Side-chain substitutions in a minibinder against the copper chaperone PCu(A)C

The target is the copper chaperone PCu(A)C from Alphaproteobacteria.

Target sequence: MRRPLFLSALLAAAAPLLAAPPPPVSPGWDRTKPHASAAWVRLNPVPGRPSAGYLTLTGGGQPDRLTGATAPGVRIELHSMSMAGGVMKMEKLDALPLPAGATAAFAPGGKHLMIFGLTAGAKSLPITLVFASGAKVTVPAEVRAAGGDQASHH

Starting binder sequence: MDEEFRALLATPEGARRAFRRYIRRFERLARENPGGDSEEAQRIYQRLADVFPAELKDALERLRRQ

Here is the predicted structure of the unmutated complex.
């Protein structure tokens, strides 16, 4: 059912283990594994050009490395860009270290997912993040039109 | 200006024009400010990097070769 009794929706199964003190995050995710949140994609307004994905990673109980990402119908690369002190740096990342409990941001002007083949009309893209440990984490990413970010979406 | 930028992004042709306009200005500002102190250049970087990270990378590689 809806959100009001959302936590009770787990009702049937099981249970008691998470009846304890309220965790700070969504019920059911394993704190020992990496987590992703706040995922979204900026759709490129030019057909055939790659779009950009953004999200926040939170490390689990052990150090890990993000090595890739997948989603239906598209190809995804990890990239980084920065401009500081007049120095512009841009690179494709083979991996991103994610220490235990740490957060890493993918945000405009910094780290991003380069997404090839995303077509107009998609409202959401389920992104699966792949880690060196073998962990895989899927997060729904909102697809946002170009140009609507500041006034209309925030 | 932000409103004009967003309006141009409504079509592929407008988006290409917006990118060319801002990347040319960014390139000029970067050459005139090798220490990276231009607030306008930083603002343009952030705007282009949101929507056009791939295209921005291509343009900067060309700039480095000049």
């Amino acid at each position: 059912m809806r959100r009001p009794l959302f936590l009770s929706a787990l009702l049937a199964a099981a249970a008691p283990l998470l009846a304890a003190p309220p965790p700070p995050v969504s019920p059911g995710w394993d704190r020992t594994k990496p987590h992703a949140s706040a995922a979204w994609v900026r759709l490129n307004p030019v057909p055939g050009r790659p779009s950009a994905g953004y999200l926040t990673l939170t490390g689990g109980g052990q150090p890990d490395r993000l090595t890739g990402a997948t989603a239906p119908g598209v190809r995804i690369e990890l990239h980084s860009m920065s401009m500081a002190g007049g120095v512009m740096k841009m690179e494709k990342l083979d991996a991103l270290p994610l220490p235990a409990g740490a957060t890493a941001a993918f945000a405009p002007g910094g780290k991003h997912l380069m997404i090839f083949g995303l077509t107009a009309g998609a409202k959401s893209l389920p992104i699966t993040l792949v880690f060196a440990s073998g962990a895989k984490v899927t997060v729904p990413a909102e697809v946002r039109a170009a140009g609507g970010d500041q006034a209309s979406h925030h | 200006m932000d409103e004009e930028f967003r309006a141009l992004l409504a079509t592929p042709e407008g988006a290409r024009r917006a990118f060319r306009r801002y990347i040319r200005r960014f390139e000029r500002l970067a050459r005139e400010n090798p220490g990276g102190d231009s607030e306008e250049a930083q603002r343009i970087y952030q705007r282009l990097a949101d929507v056009f990270p791939a295209e921005l990378k291509d343009a900067l590689e060309r700039l480095r070769r000049q």

Every structure described here, and every gain, loss or lack of change in binding, is computed rather than measured.

The first candidate combines L9Y and R16M, where binder Leu9 in helix 1 touches target Ala146 and binder Arg16 in helix 2 touches target Val46. Carrying both, the binder is predicted to attach much less firmly than the starting design, the initial baseline. Tyr9 meets target Arg42 and Gly147, Met16 keeps its predecessor's contact, and binder Arg6 leaves Gly147. The ring may crowd this edge, although neither substitution is isolated.

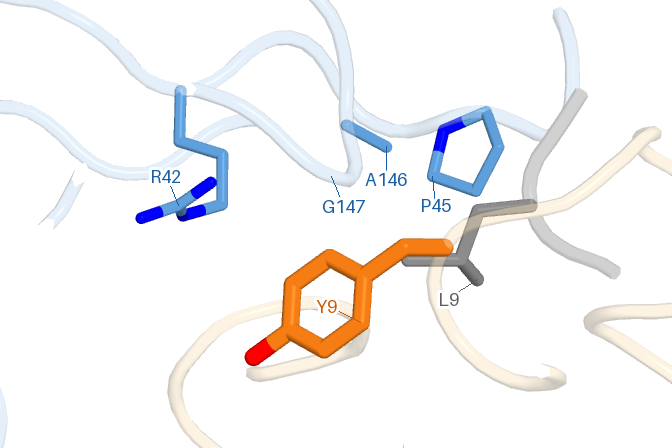
L9Y near target Arg42, Ala146 and Gly147, with the old side chain gray, the new one orange and target residues blue. The close-ups each come from a single predicted structure, whose polar contacts are dashed; some don't hold up in repeat predictions, and the text doesn't count them.

Q42N shortens binder Gln42 in helix 3, which only grazes target Met83. Placed in the baseline, it shifts predicted binding unfavorably. Asn42 lies against target Met88, while binder Tyr45 loses its hydrogen bond to the backbone of target Gly109, so the cost may be indirect.

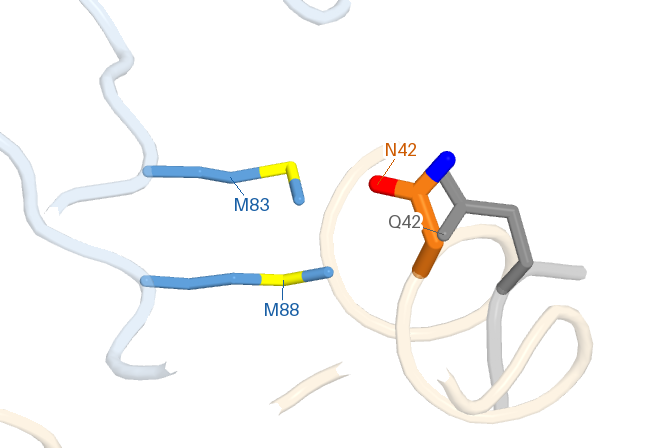
Q42N beside target Met83 and Met88.

R16I and F52H alter binder Arg16, against target Val46, and the binder's loop residue Phe52, against target Pro45. Compared with the baseline, this variant is expected to bind far more weakly. The binder shifts, Ile16 has no lasting contact, and His52 lies among target Asn44, Pro45, Ser51 and Ala52, hydrogen bonding to the Arg42 backbone. A polar ring may be a poor replacement for phenylalanine against proline.

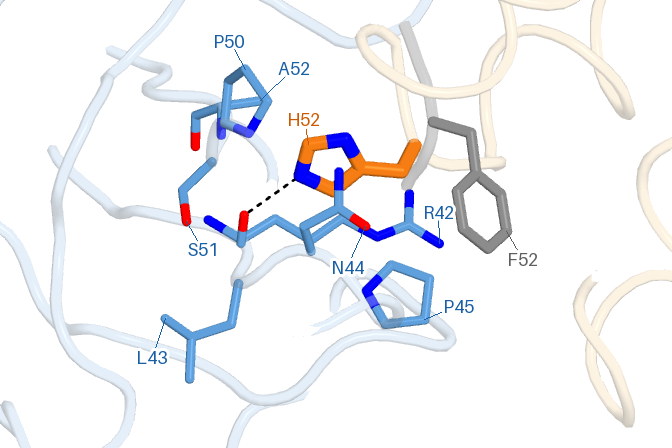
F52H among target Arg42, Asn44, Pro45, Ser51 and Ala52.

D50Q neutralizes binder Asp50 in helix 3, which forms a salt bridge with target Arg42 and also contacts target Tyr54 and Pro108. With this substitution, the binder is predicted to hold much less firmly. Gln50 still touches Pro108 and bonds to Arg42 through its backbone, but the salt bridge and the hydrogen bond to Tyr54 disappear. The negative charge probably matters.

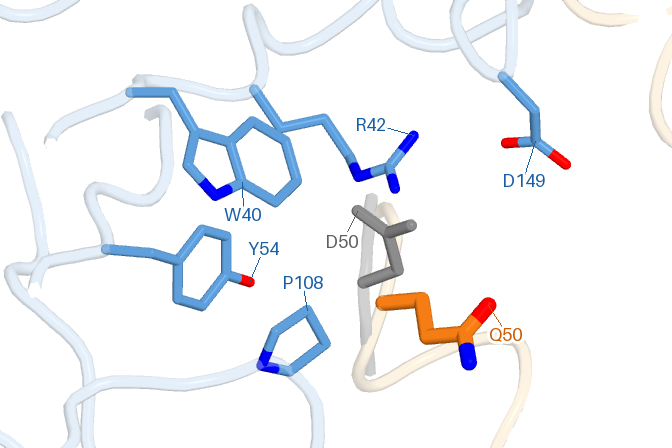
D50Q near target Arg42, Tyr54 and Pro108.

K57P replaces binder Lys57 in helix 4, which hydrogen bonds to target His79 and His112 and rests on Met90. In the baseline, it shifts computed binding sharply for the worse. No reliable bound arrangement emerges. Proline cannot donate those bonds and probably also distorts the helix.

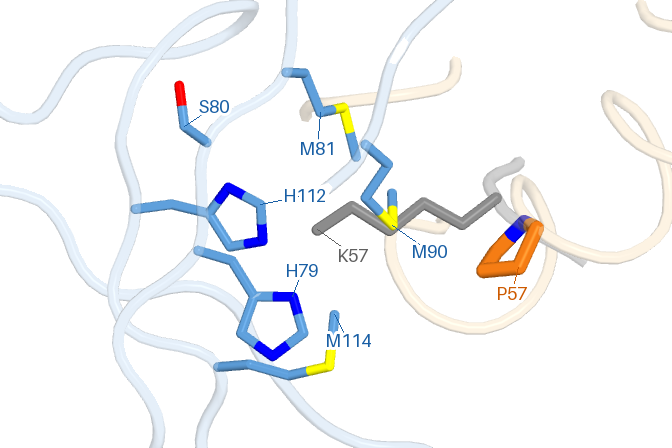
K57P near target His79, Met90 and His112.

L9A trims binder Leu9, beside target Ala146, while E55V replaces binder Glu55 in helix 4, which hydrogen bonds to target Asn44 and pairs with Arg49. The variant is predicted to bind far more weakly than the baseline. Its position on the target is uncertain. Valine cannot form a salt bridge, but the smaller residue at position 9 could also contribute.

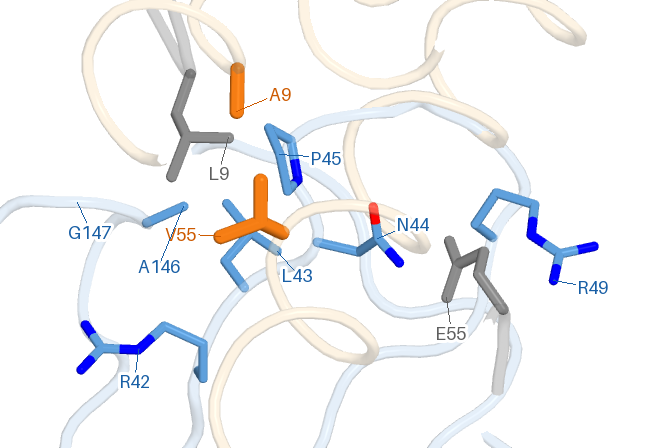
L9A and E55V overlaid on the baseline pose, near target Asn44, Arg49 and Ala146.

R6N changes binder Arg6 in helix 1, which touches target Gly147 and Gln150, and K57P again removes the lysine facing the target histidines. Carrying this pair, the binder is expected to attach much less firmly. It cannot be placed with confidence, and the proline, judging by its effect alone, would be enough to explain this.

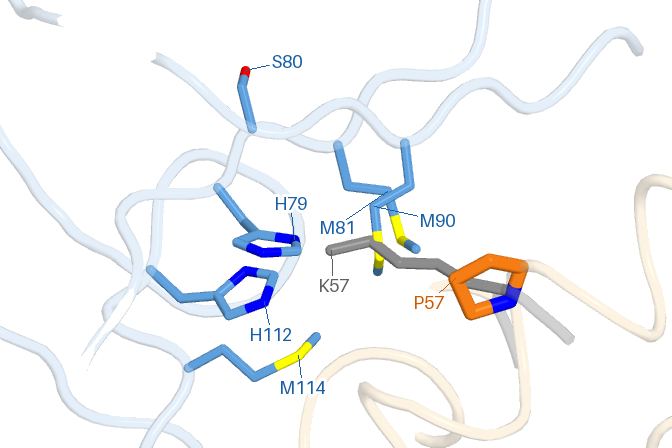
K57P in the paired candidate, near target His79, Met90 and His112.

E55D keeps the charge of binder Glu55 but shortens its reach toward target Asn44 and Arg49. Introduced into the baseline, it moves predicted binding in an unfavorable direction. Asp55 retains the salt bridge but loses the hydrogen bond to Asn44. Glutamate's extra methylene may make it easier to engage both partners fully.

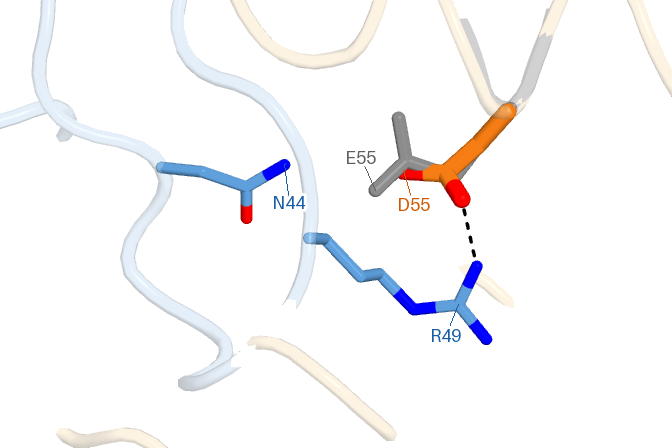
E55D beside target Asn44 and Arg49.

A15Y enlarges binder Ala15 in helix 2, which touches only target Pro45. Set against the baseline, the variant is predicted to bind more tightly, and it becomes the new baseline. Tyr15 spreads over target Asn44, Pro45, Val46 and Ala146, and binder Pro12 gains contact with Val46. Covering more of these largely nonpolar loops plausibly outweighs the hydrogen bonds lost elsewhere.

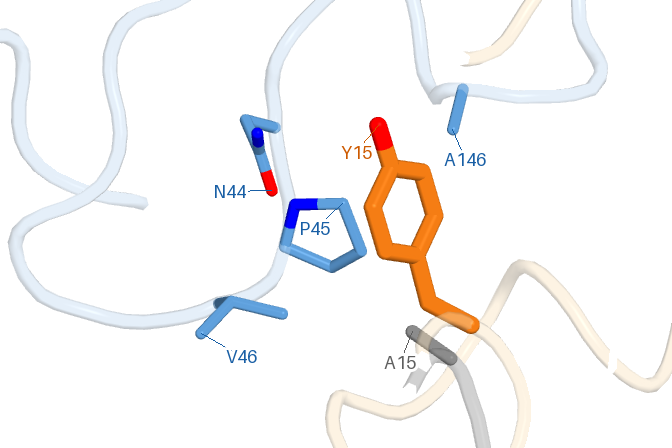
A15Y among target Asn44, Pro45, Val46 and Ala146.

Y15A takes that tyrosine off the target loops, while L56S replaces binder Leu56 in helix 4, which rests on target Met81. Carrying both, the binder is predicted to attach more firmly, and this candidate becomes the baseline. Ala15 again touches only target Pro45, and Ser56 has no persistent partner. The binder repositions, with its Tyr45 and Gln46 now against Met81. L56S is the sole difference from the start carried forward, which suggests that removing leucine's bulk lets helix 3 settle more favorably.

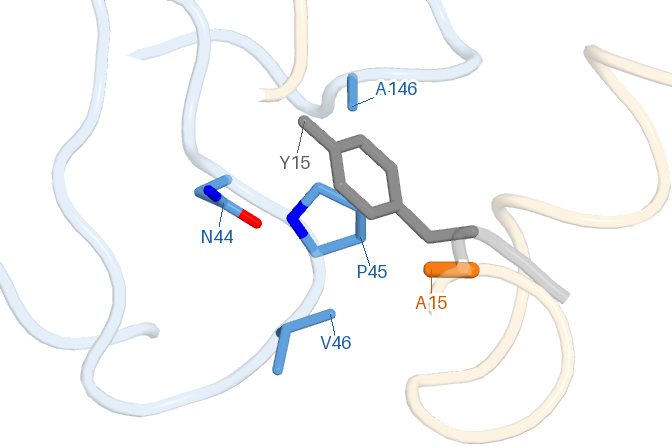
Y15A among target Asn44, Pro45, Val46 and Ala146.

D50Y and E55D alter binder Asp50 and Glu55, the charge partners of target Arg42 and Arg49. Placed in the new baseline, they shift modelled binding very unfavorably. The binder moves, and Tyr50 touches target Trp40 and Pro108 and hydrogen bonds to Arg42 without a salt bridge. Asp55 keeps its polar bonds to target Asn44 and Arg49. The lost charge is a likely cause, although E55D also carried a predicted cost alone.

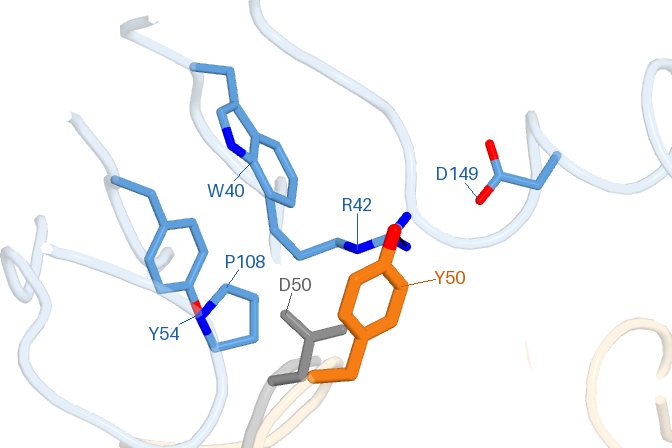
D50Y near target Trp40, Arg42, Tyr54 and Pro108.

Y45F removes the hydroxyl from binder Tyr45 in helix 3, now seated among target Met81, Met88 and Met90. Variant and baseline are predicted to bind about equally, and tyrosine is retained. Phe45 touches the same methionines, suggesting that in this arrangement the ring does the work against their flexible, sulfur-containing side chains.

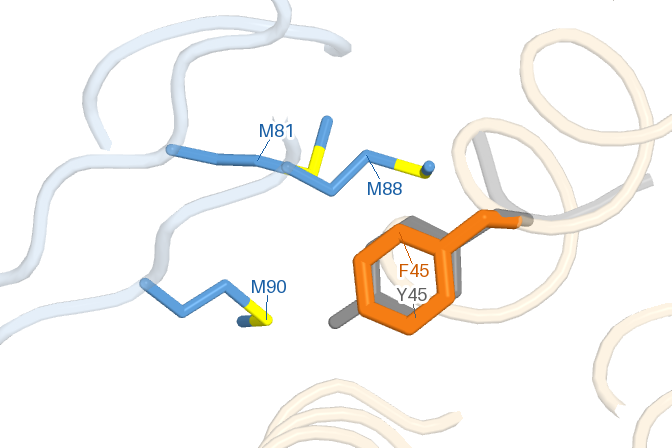
Y45F among target Met81, Met88 and Met90.

F52L exchanges the ring of binder Phe52, against target Pro45, for a branched side chain. With leucine here, the binder is expected to attach far less firmly. No dependable placement is found. Hydrophobicity alone seems insufficient, perhaps because the flat ring both fits the proline and supports the binder's loop.

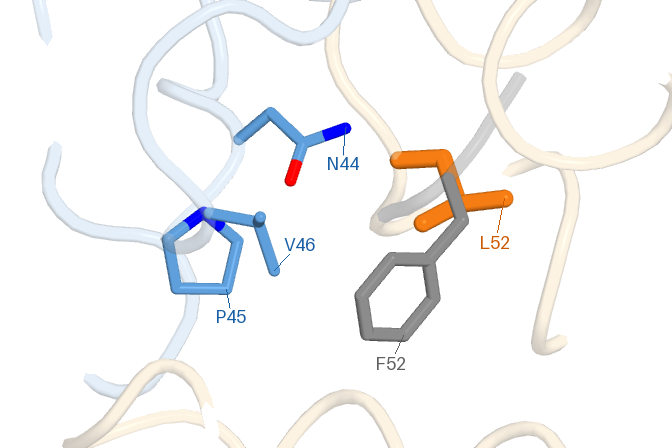
F52L overlaid on the baseline pose, near target Asn44, Pro45 and Val46.

P12L replaces binder Pro12 in helix 2, which lies against target Pro47. Added to the baseline, it changes predicted binding for the worse. Leu12 keeps that contact and also reaches target Val46, so the contacts do not explain the result.

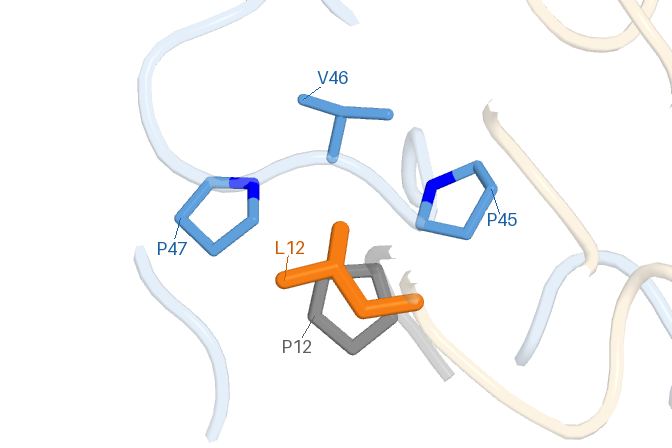
P12L beside target Pro45, Val46 and Pro47.

Y45W and F52Q change binder Tyr45, among the target methionines, and binder Phe52, on target Pro45. Relative to the baseline, the variant is computed to bind much more weakly. Its bound structure is unresolved. The result fits the other replacements of Phe52, though tryptophan's bulk may add to it.

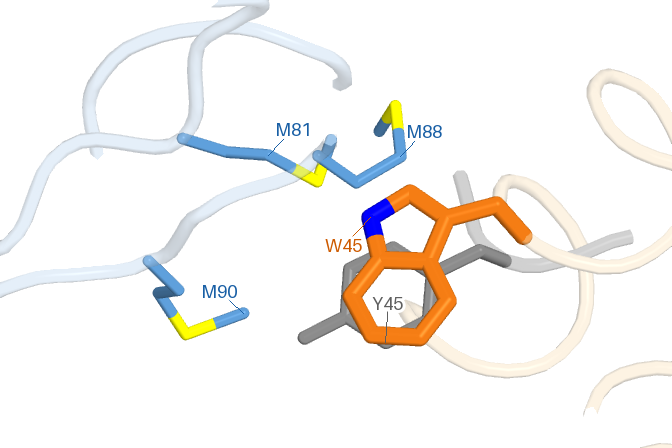
Y45W overlaid on the baseline pose, among target Met81, Met88 and Met90.

R16I now appears alone, replacing binder Arg16 beside target Val46. Carrying it, the binder is predicted to attach with about equal firmness, and the baseline stands. Ile16 still touches Val46, so a nonpolar contact appears sufficient. This points toward F52H as the costly member of the earlier pair, although the baseline has since changed.

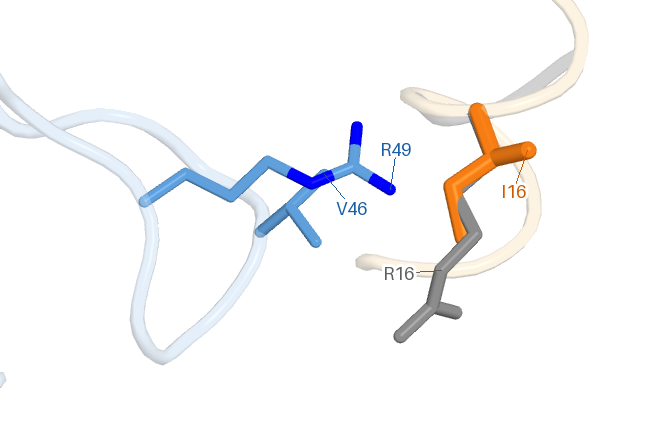
R16I near target Val46 and Arg49.

A54V and L60S both lie in helix 4, where binder Ala54 touches target Pro50 and Met114, and binder Leu60 touches target Met88 and Lys89. Together in the baseline, they shift predicted binding strongly for the worse. Val54 adds a contact with target Phe116, Ser60 loses its hold, and binder Pro53 leaves target His112. Crowding by valine, the loss of leucine's packing, or both could be responsible.

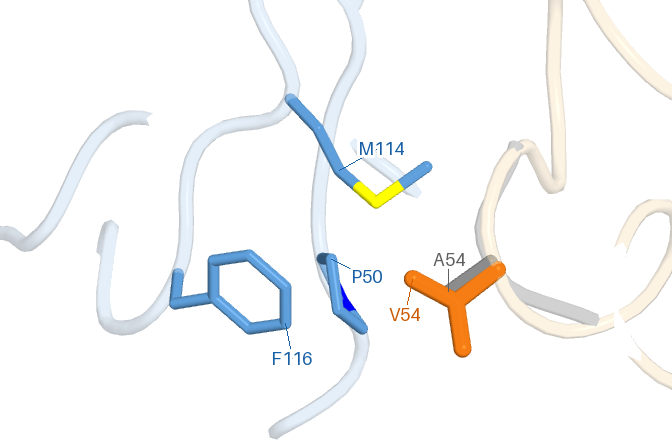
A54V among target Pro50, Met114 and Phe116.

V51K and P53F flank the binder's loop, where Val51 touches target Pro45 and Pro53 meets target Ser51, Ala52 and His112. This variant is expected to bind far more weakly than the baseline. No trustworthy complex results. A new charge and a large ring may be hard to accommodate here, but their effects cannot be separated.

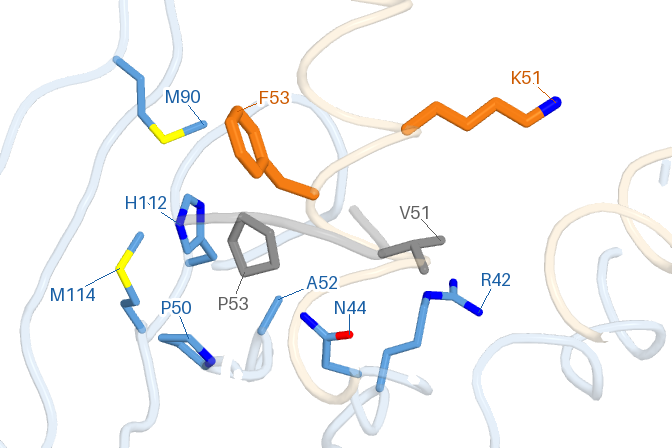
V51K and P53F overlaid on the baseline pose, near target Arg42, Asn44, Ala52 and His112.

D50V and V51P replace binder Asp50, bonded to target Arg42 and Tyr54, and binder Val51, on target Pro45. Carrying these substitutions, the binder is predicted to attach much less firmly. Val50 touches target Arg42, Tyr54 and Pro108 without polar bonds, while Pro51 trades Pro45 for a backbone hydrogen bond to target Asn44. The missing salt bridge probably matters again, and proline may strain the end of helix 3.

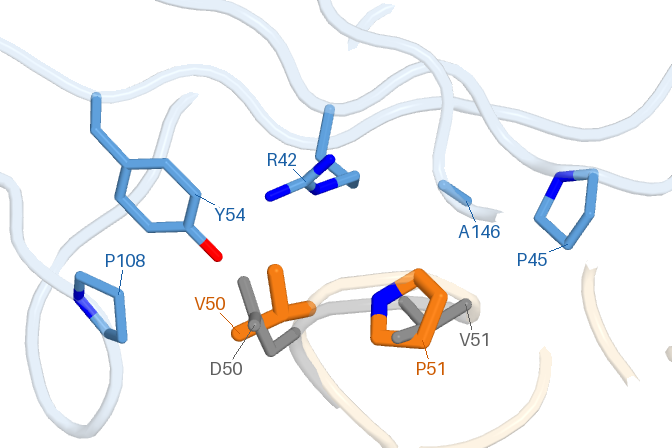
D50V and V51P near target Arg42, Pro45, Tyr54 and Pro108.

The best design overall is the candidate made with Y15A and L56S. It differs from the start only by L56S and is predicted to bind far more tightly than the starting design.

Final binder sequence: MDEEFRALLATPEGARRAFRRYIRRFERLARENPGGDSEEAQRIYQRLADVFPAESKDALERLRRQ

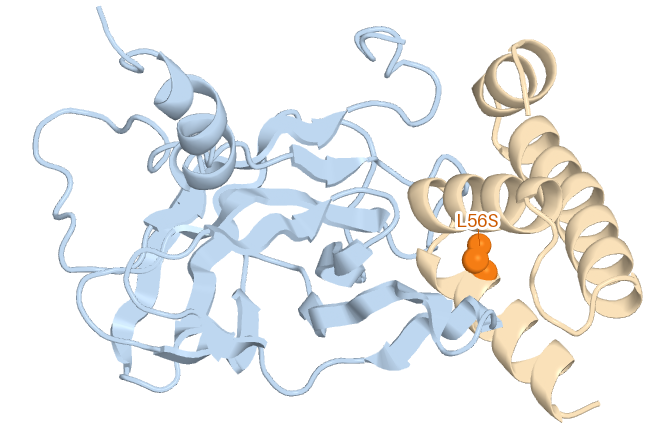
The final complex, with the target pale blue, the binder pale orange and the side chain introduced by L56S as orange spheres.

The predictions favor a binder whose interface centers on helices 3 and 4 and the loop between them. Two acids face the target's arginines, with aspartate at binder position 50 for Arg42 and glutamate at 55 for Arg49 and nearby Asn44. Phenylalanine at binder position 52 suits target Pro45, tyrosine or phenylalanine at 45 suits the methionine patch, and lysine at 57 lies along target His79 and Met90. Serine is preferred to leucine at 56, position 16 accepts arginine or isoleucine, and tyrosine at 15 helps alongside binder Leu56 but is untested with Ser56.

The predictions disfavor neutralizing binder Asp50, shortening Glu55 or Gln42, replacing Phe52, putting leucine at 12 or putting proline at 57. Paired substitutions suggest, less directly, keeping binder Leu9, Val51, Pro53, Ala54 and Leu60. Extra contacts alone are a poor guide on this target, where a smaller side chain can give the better predicted fit.